# Antibody variants against an ArsR family transcriptional regulator

Target, an ArsR family transcriptional regulator from Betaproteobacteria: MSIARRIAEADRRRAILAALSISAAYTLPERALRAQVEGIGYALSLDVLRADIAWLAEIGLVERAEMDDVSLTDRGLDIVLGRAQVPGVRRPEPGEL

Starting antibody Fv, numbered sequentially along each chain: VH: QVQLQESGPGLVKPSETLSLTCTVSGFSVDTYFSHWVRQAPGKGLEWLGVIYKEDYIVYNTPFTSRLTISVDTSKNQFSLKLSSVTAADTAVYYCARSLAGAFSHWGQGTLVTVSS VL: EIVLTQSPDFQSVTPKEKVTITCRASQSVRRLLHWYQQKPDQSPKLLIKHASTLQSGIPSRFSGSGSGTDFTLTINSLEAEDAATYYCQQNYSLQQTFGQGTKLEIK

Structure prediction before any mutation:
């Protein structure tokens, strides 16, 4: 896997968490989440979004609910806010918070 | 077809290193999270650790000083090494693949006995 | 560490009965809780993922419910083949854990 692909995946995963973090109850349906992430410059198919959600759920940063809803967990919020870090999700840049 | 298969010695002497390999087929080992889980005879399941690609690795806390998990993408394999074994490490060892945190695919398991 | 405590440890059951197994987490795991069935000399088999989602190929007599700290696996109208040990597992923490198991036997 190229370094450029790893950086792009980490950036996109952070964008997903960030979109959830500013949403009511930290929750969005998949299609609204995709629209939010695309609105900040990350073009992605629904299949790529679902793969990222599965990856983030694997390590406990998001969870799935009924009706295709995706919710940010407390640990996911910590990652967005820079209180914690994990490989595979980009850290916040200076001034981003 | 998704398959996982454990291989390695079934008998290990105390104080030596237990070494196992999981060979996967039907998917690339670097696409999913790969886990080791063990079960002592008559006991419950114990999660040992996870690897995703070469750089995301988490070990169960009691094992952090003795356990190494690694991946070899070119062979489509991931491996376990457990150093300084005792009789308490006698168990069936499973490799497993997860998606969204659930272990949907497991190897058949391999018994490793630690005995003099 | 998140401890998962199952109840009961063991239950002797009659076919066609409704069986309930519980899993209590020492802290909230939200819905990141999964259930497995293990028959003697076999690998575990995923039954329920994310508290309540039935895994493909699992009979509809199995169901799961709960969130946070209290979770339930229910077998409606038990069949003889359901004699097995059942485990819950959480992945909310990076330190993943299993419950101690619940063994079901047929009377």
């Amino acid at each position: 896997m190229s370094i450029a692909r790893r950086i792009a995946e980490a950036d996109r995963r952070r964008a997903i968490l960030a979109a959830l973090s500013i949403s009511a109850a930290y929750t969005l349906p998949e299609r609204a989440l995709r629209a939010q992430v695309e609105g900040i410059g990350y073009a992605l198919s629904l299949d790529v979004l679902r793969a990222d959600i599965a990856w983030l759920a694997e390590i406990g940063l998001v969870e799935r609910a009924e009706m295709d809803d995706v919710s940010l967990t407390d640990r996911g919020l910590d990652i967005v806010l820079g209180r914690a870090q994990v490989p595979g999700v980009r850290r916040p840049e200076p001034g981003e918070l | 077809q998704v398959q996982l298969q454990e291989s390695g010695p079934g008998l290990v002497k105390p104080s030596e290193t237990l070494s196992l390999t999981c060979t996967v087929s039907g998917f690339s080992v670097d696409t999913y999270f790969s886990h080791w889980v063990r079960q002592a005879p008559g006991k419950g399941l114990e999660w040992l650790g996870v690897i995703y690609k070469e750089d995301y690795i988490v070990y169960n806390t009691p094992f952090t000083s003795r356990l190494t998990i690694s991946v070899d993408t070119s062979k489509n394999q991931f491996s376990l090494k457990l150093s300084s074994v005792t009789a308490a490490d006698t168990a069936v060892y499973y490799c497993a693949r997860s998606l969204a945190g659930a272990f949907s695919h497991w190897g058949q398991g391999t018994l490793v006995t630690v005995s003099s | 560490e998140i401890v998962l405590t199952q109840s009961p440890d063991f239950q002797s059951v009659t076919p066609k009965e409704k069986v309930t197994i519980t899993c209590r987490a020492s802290q909230s795991v939200r819905r990141l809780l999964h259930w497995y069935q293990q028959k003697p000399d076999q690998s575990p088999k995923l039954l329920i993922k994310h508290a309540s989602t039935l895994q493909s190929g699992i009979p509809s007599r199995f169901s799961g419910s709960g969130s946070g700290t209290d979770f339930t696996l229910t077998i409606n109208s038990l069949e003889a083949e359901d004699a097995a040990t059942y485990y819950c597992q959480q992945n909310y923490s990076l330190q993943q854990t299993f419950g101690q198991g619940t063994k079901l036997e047929i009377k």

Nothing here is measured in a lab: both the structures and the rankings are computed predictions.

## Trial 1: heavy-chain tyrosine 56 to alanine

Q: What happens when this CDR-H2 tyrosine shrinks to alanine?

A: The variant ranks worse. Heavy-chain Tyr56 rests against target Ile59 and Pro87, a nonpolar patch that alanine is probably too short to cover. The variant has no reliably predicted binding arrangement, so its new contacts are unknown. The starting design remains the parent sequence, the best so far and the basis for the next trial.

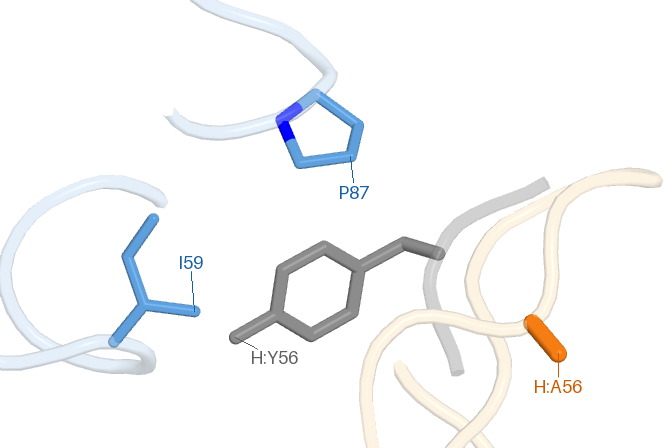
Heavy-chain tyrosine 56 to alanine, with the old side chain gray, the new one orange, and target Ile59 and Pro87 blue. Dashes in these pictures mark polar contacts in a single prediction; the text goes by what most predictions agree on, which may be fewer bonds.

## Trial 2: light-chain asparagine 91 to histidine

Q: How does histidine fare at this CDR-L3 position?

A: It ranks worse and is dropped. Light-chain Asn91 hydrogen-bonds to the backbone of target Ala57 and Glu58. Histidine can also form hydrogen bonds, but its larger ring may not fit this geometry, and the modelled complex becomes uncertain.

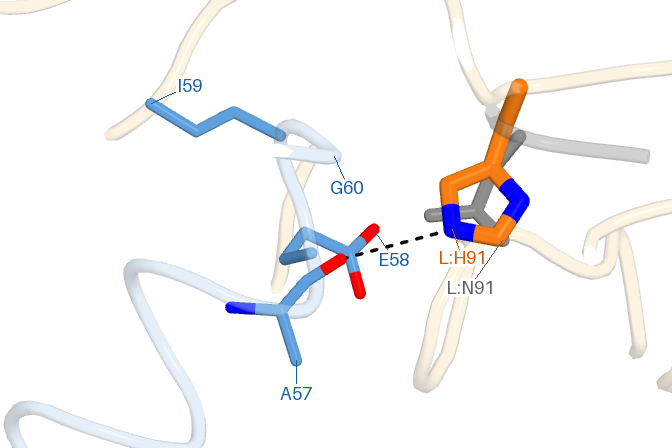
Light-chain asparagine 91 to histidine, beside target Ala57 through Gly60.

## Trial 3: heavy-chain alanine 100 to leucine

Q: What does leucine do here in CDR-H3?

A: The design ranks worse, so alanine stays. Heavy-chain Ala100 sits against target Ala54, and its backbone hydrogen-bonds to target Glu58. A branched side chain may disturb that close approach, though the prediction is too unsure to show it.

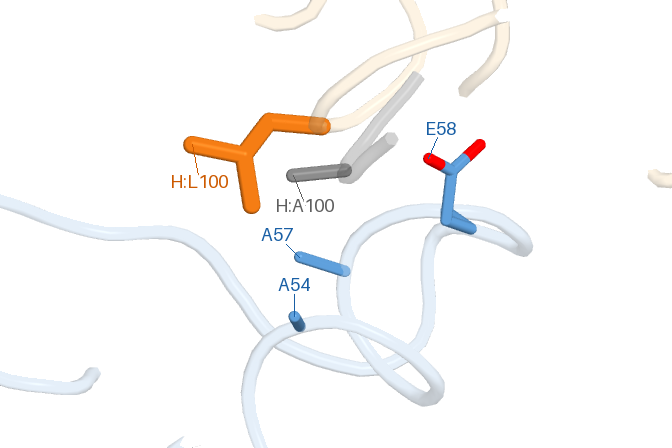
Heavy-chain alanine 100 to leucine, with target Ala54, Ala57 and Glu58.

## Trial 4: heavy-chain leucine 99 to tyrosine

Q: What follows when the neighboring CDR-H3 leucine becomes tyrosine?

A: This variant ranks far better and becomes the parent sequence. Leucine only grazes target Ala54 and Glu58, whereas heavy-chain Tyr99 packs against the first and hydrogen-bonds through its backbone to the second. Light-chain His50 also gains contact with target Glu63 and Arg64, including a hydrogen bond to the latter's backbone. The broad ring may settle the loop on the target helix, helping both chains engage.

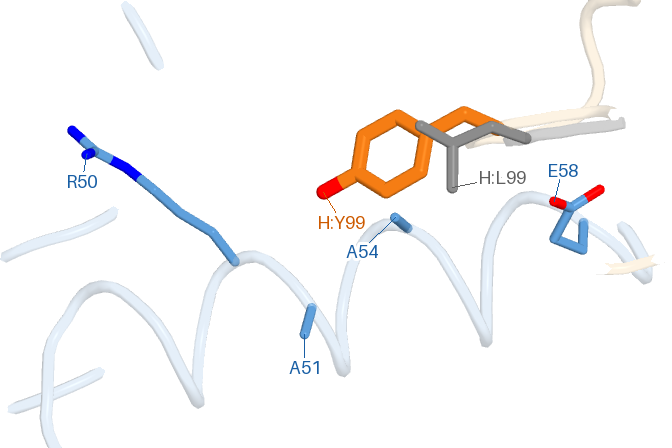
Heavy-chain leucine 99 to tyrosine, with target Arg50, Ala51, Ala54 and Glu58.

## Trial 5: heavy-chain glycine 101 to arginine

Q: How does CDR-H3 respond to arginine in place of glycine?

A: The replacement ranks far worse and is discarded. The backbone of heavy-chain Gly101 hydrogen-bonds to target Glu58. Arginine offers a complementary charge, yet no dependable complex emerges, perhaps because the loop has no room for it.

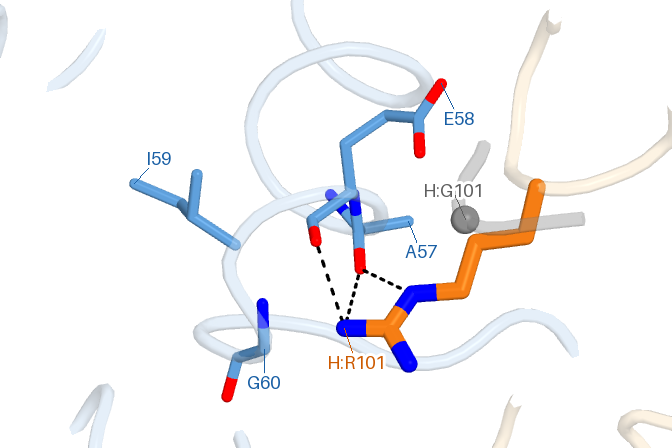
Heavy-chain glycine 101 to arginine, near target Ala57 through Gly60.

## Trial 6: heavy-chain tyrosine 99 to glycine

Q: What if glycine replaces the new CDR-H3 tyrosine?

A: It ranks worse, and tyrosine is retained. Glycine keeps the backbone hydrogen bond to target Glu58 but loses the packing against target Ala54, suggesting that the ring itself contributes. Heavy-chain Lys53 also comes close to target Arg5, a potentially repulsive pairing.

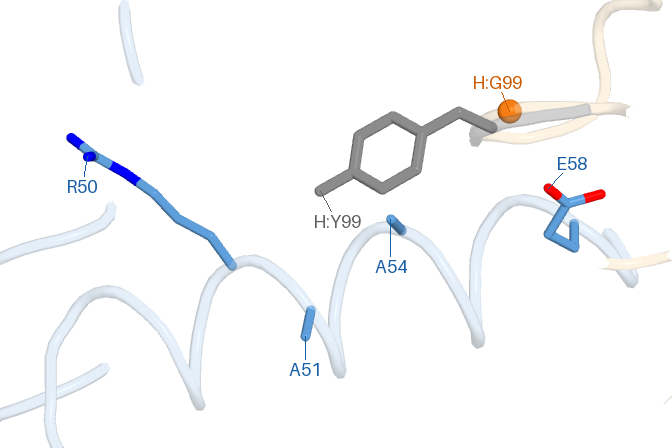
Heavy-chain tyrosine 99 to glycine, with target Arg50, Ala51, Ala54 and Glu58.

## Trial 7: heavy-chain tyrosine 56 to asparagine

Q: How does asparagine compare with this CDR-H2 tyrosine?

A: Asparagine ranks far worse and is not kept. The tyrosine leans on target Ile59; without it, the antibody's placement is doubtful. Like alanine, a small polar amide probably makes a poor partner for this hydrophobic surface.

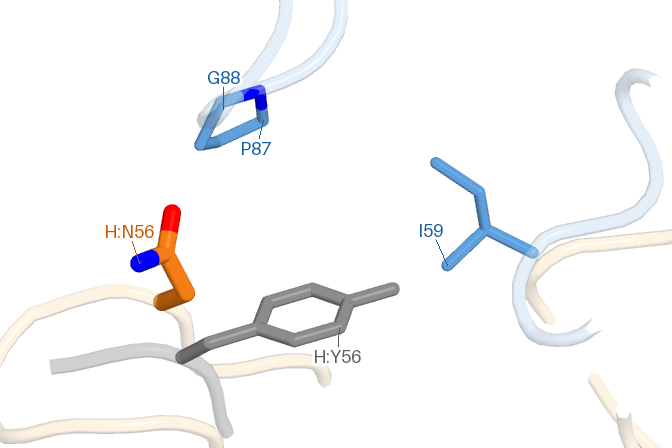
Heavy-chain tyrosine 56 to asparagine, beside target Ile59, Pro87 and Gly88.

## Trial 8: light-chain leucine 32 to alanine

Q: What comes of trimming this CDR-L1 leucine to alanine?

A: The result ranks far worse, so leucine stays. Light-chain Leu32 lies against target Gly60 and Glu63. Glycine's lack of a side chain leaves space that leucine can fill and alanine presumably cannot, although the variant's contacts are unresolved.

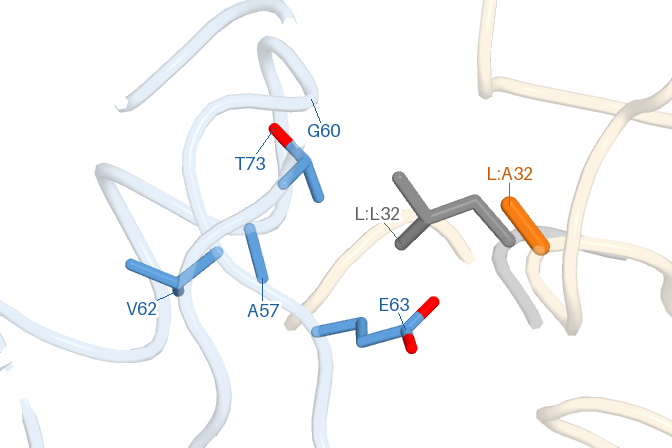
Light-chain leucine 32 to alanine, with target Gly60, Val62 and Glu63.

## Trial 9: light-chain leucine 32 to arginine

Q: What does arginine do at the same position?

A: It ranks far worse and is set aside. Leucine's contacts with target Gly60 and Glu63 give way to an uncertain complex, despite the chance to pair with the glutamate. Both replacements suggest a site suited to a medium-sized nonpolar group.

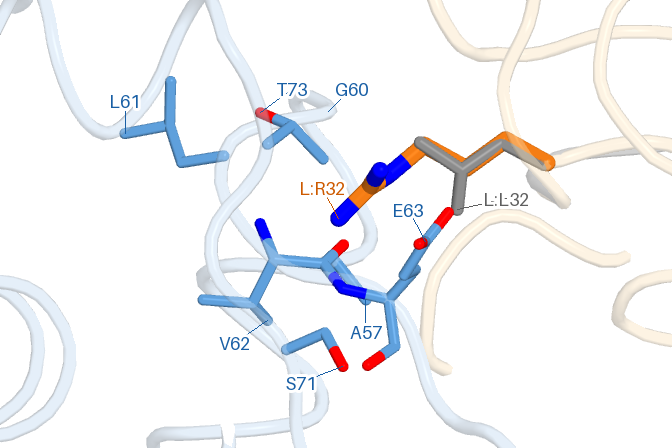
Light-chain leucine 32 to arginine, overlaid on the earlier design's pose, with target Gly60, Glu63 and Thr73.

## Trial 10: light-chain histidine 50 to arginine and tyrosine 92 to phenylalanine

Q: How do arginine in CDR-L2 and phenylalanine in CDR-L3 fare together?

A: The pair ranks far worse, and neither is kept. Light-chain His50 touches target Glu63 and Arg64 and hydrogen-bonds to the latter's backbone. Light-chain Tyr92 meets target Arg75 through packing and a backbone hydrogen bond. The new arginine might repel target Arg64, but the variant has no trustworthy structure, and neither replacement can be blamed alone.

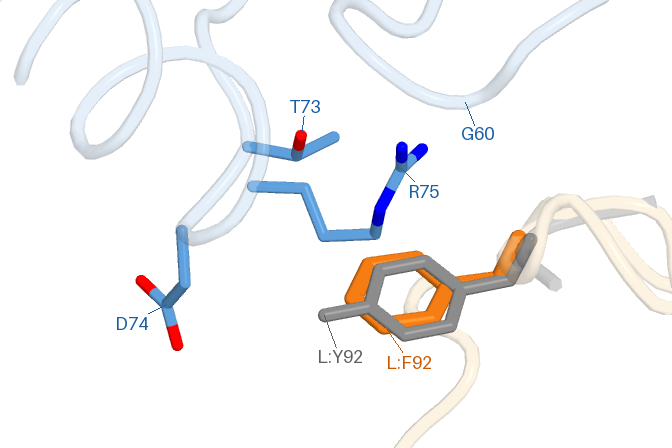
Light-chain tyrosine 92 to phenylalanine, with target Thr73, Asp74 and Arg75.

## Trial 11: heavy-chain tyrosine 52 to arginine

Q: What is the effect of arginine at this CDR-H2 site?

A: The design ranks far worse, leaving the parent sequence unchanged. Heavy-chain Tyr52 packs against target Trp55. Arginine can stack on tryptophan, but no convincing arrangement appears here, so the site may favor a neutral ring.

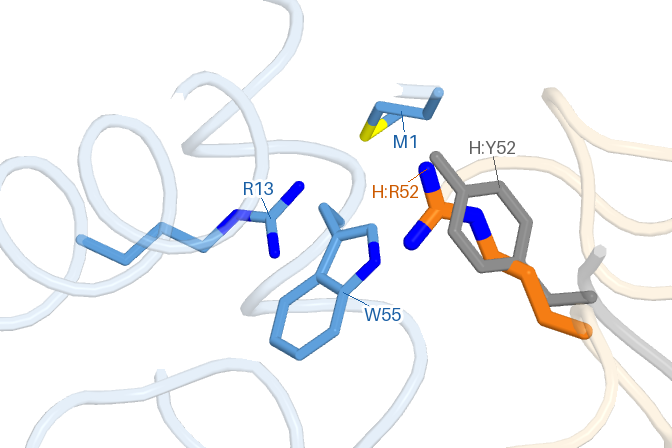
Heavy-chain tyrosine 52 to arginine, with target Met1, Arg13 and Trp55.

## Trial 12: heavy-chain tyrosine 52 to leucine and glycine 101 to alanine

Q: What happens with leucine in CDR-H2 and alanine in CDR-H3?

A: Together they rank far worse and are dropped. The original residues supply packing against target Trp55 and a backbone hydrogen bond to target Glu58, respectively; the variant's contacts are unclear. Losing the ring, crowding the loop or both could be responsible.

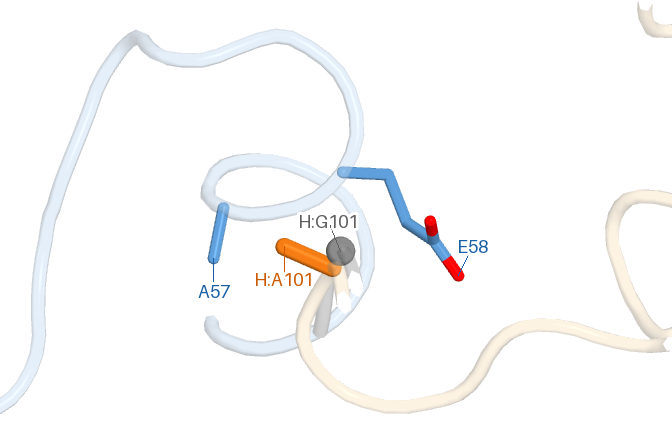
Heavy-chain glycine 101 to alanine, overlaid on the earlier design's pose, with target Ala57 and Glu58.

## Trial 13: light-chain asparagine 91 to tryptophan

Q: How does tryptophan compare with this CDR-L3 asparagine?

A: Tryptophan ranks far worse, so asparagine remains. The hydrogen bonds to the backbone of target Ala57 and Glu58 probably call for a compact amide. As with histidine, the larger ring leaves the complex poorly defined.

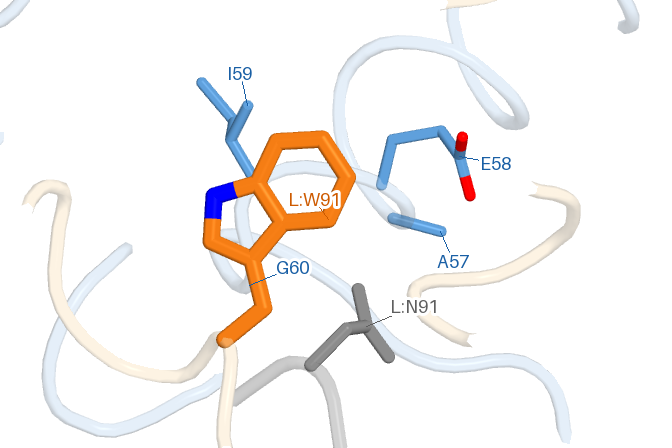
Light-chain asparagine 91 to tryptophan, beside target Ala57 through Gly60.

## Trial 14: light-chain tyrosine 92 to glutamate

Q: What does glutamate do at the next CDR-L3 position?

A: It ranks far worse and is discarded. Light-chain Tyr92 lies against target Arg75 and hydrogen-bonds to it through the backbone. Glutamate could in principle form a salt bridge, but no reliable fit is predicted. A broad packing surface may matter more here than opposite charge.

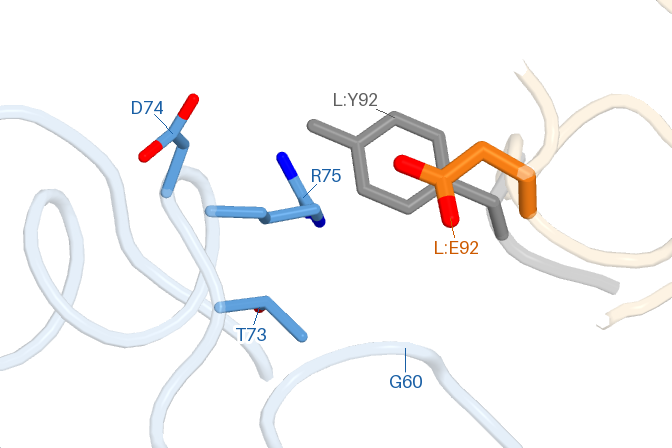
Light-chain tyrosine 92 to glutamate, with target Thr73, Asp74 and Arg75.

## Trial 15: heavy-chain tyrosine 56 to phenylalanine and light-chain glutamine 96 to tryptophan

Q: How do phenylalanine in CDR-H2 and tryptophan in CDR-L3 fare together?

A: The pair ranks better, and both enter the parent sequence. Where tyrosine touches only target Ile59, heavy-chain Phe56 also reaches target Val86 and Pro87, a nonpolar patch that plausibly suits a ring without a hydroxyl. Light-chain Gln96 has no consistent target contact, and its replacement just brushes target Glu58. Neither replacement is tested alone, so the credit cannot be divided.

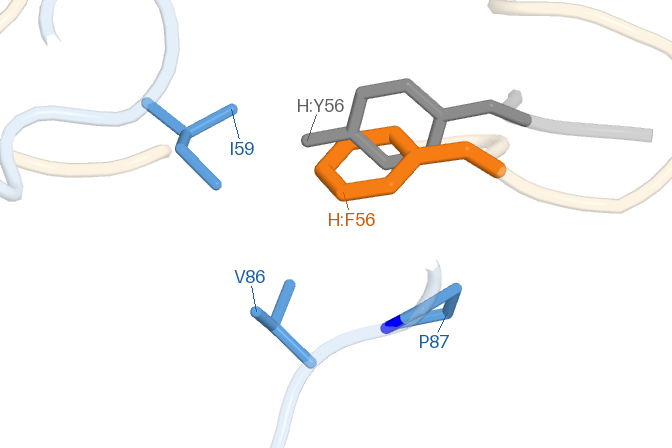
Heavy-chain tyrosine 56 to phenylalanine, with target Ile59, Val86 and Pro87.

## Trial 16: heavy-chain lysine 53 to arginine

Q: What follows when this CDR-H2 lysine becomes arginine?

A: The variant ranks better and is carried forward. Arginine preserves lysine's salt bridge to target Glu9 and adds packing against target Met1, while light-chain Tyr92 regains contact with target Thr73. These gains may outweigh the new arginine's closeness to positively charged target Arg6.

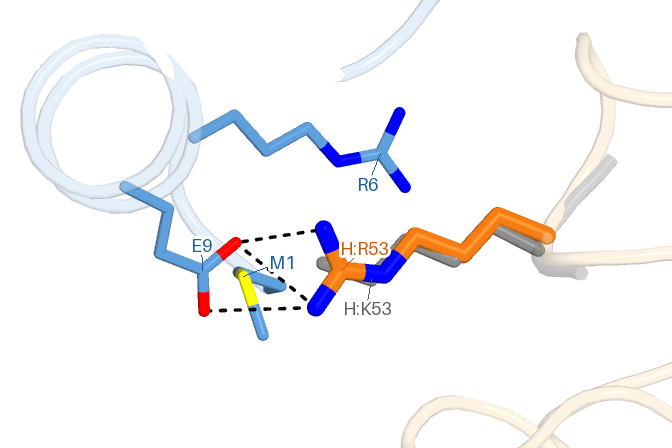
Heavy-chain lysine 53 to arginine, with target Met1, Arg6 and Glu9.

## Trial 17: heavy-chain alanine 100 to glutamate

Q: What does glutamate do in place of this CDR-H3 alanine?

A: It ranks about the same, and alanine stays. Glutamate still touches target Ala54 and adds a salt bridge to target Arg64, but the backbone hydrogen bond to target Glu58 disappears. Light-chain Arg31 and His50 also lose their hydrogen bonds to the backbone of target Arg64. The gain and losses seem to cancel.

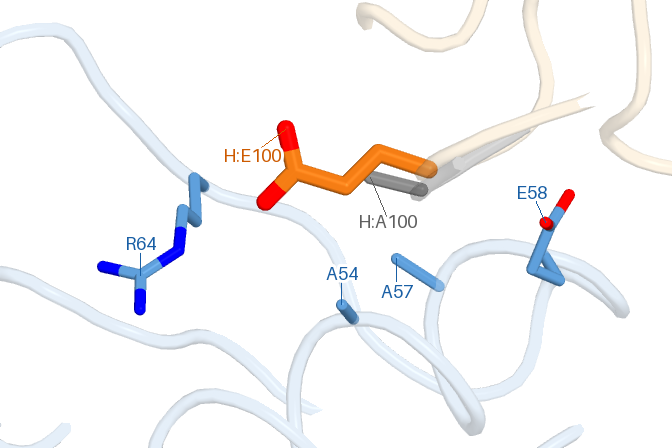
Heavy-chain alanine 100 to glutamate, with target Ala54, Glu58 and Arg64.

## The replacements carried forward

The best design comes from trial 16 and ranks far better than the start, with a confidently predicted interface. It combines heavy-chain lysine 53 to arginine, tyrosine 56 to phenylalanine and leucine 99 to tyrosine with light-chain glutamine 96 to tryptophan.

Its sequence: VH: QVQLQESGPGLVKPSETLSLTCTVSGFSVDTYFSHWVRQAPGKGLEWLGVIYREDFIVYNTPFTSRLTISVDTSKNQFSLKLSSVTAADTAVYYCARSYAGAFSHWGQGTLVTVSS VL: EIVLTQSPDFQSVTPKEKVTITCRASQSVRRLLHWYQQKPDQSPKLLIKHASTLQSGIPSRFSGSGSGTDFTLTINSLEAEDAATYYCQQNYSLQWTFGQGTKLEIK

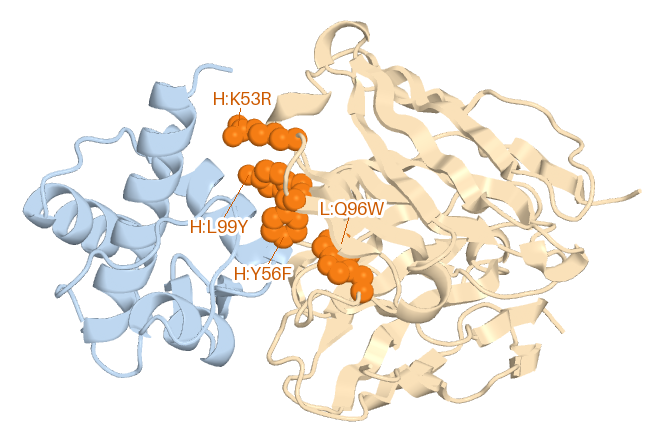
The whole final complex, with the target pale blue, the antibody pale orange and side chains that differ from the start as orange spheres.

## What this target wants from a binder

The predictions favor a close fit around target Glu58, with hydrogen bonds from heavy-chain Ser98, the backbone of heavy-chain residues 99 to 101, and light-chain Asn91. That fit appears to suit tyrosine at heavy-chain 99, glycine at heavy-chain 101 and a compact amide at light-chain 91. At heavy-chain 100, alanine and glutamate rank alike, while leucine ranks worse.

Around this center, they favor aromatic and nonpolar packing. Heavy-chain Phe33 and Tyr52 meet target Trp55, and heavy-chain Phe56 covers target Ile59, Val86 and Pro87. Light-chain Leu32, His50 and Tyr92 lie against target Gly60, Arg64 and Arg75, respectively. Modelled salt bridges join heavy-chain Arg53 to target Glu9, heavy-chain Glu54 to target Arg6, and light-chain Arg30 to target Glu63.

The predictions disfavor swapping packing residues for much smaller ones, adding bulk at light-chain 91 or heavy-chain 101, and trading a snug contact for a charge merely because an opposite charge lies nearby.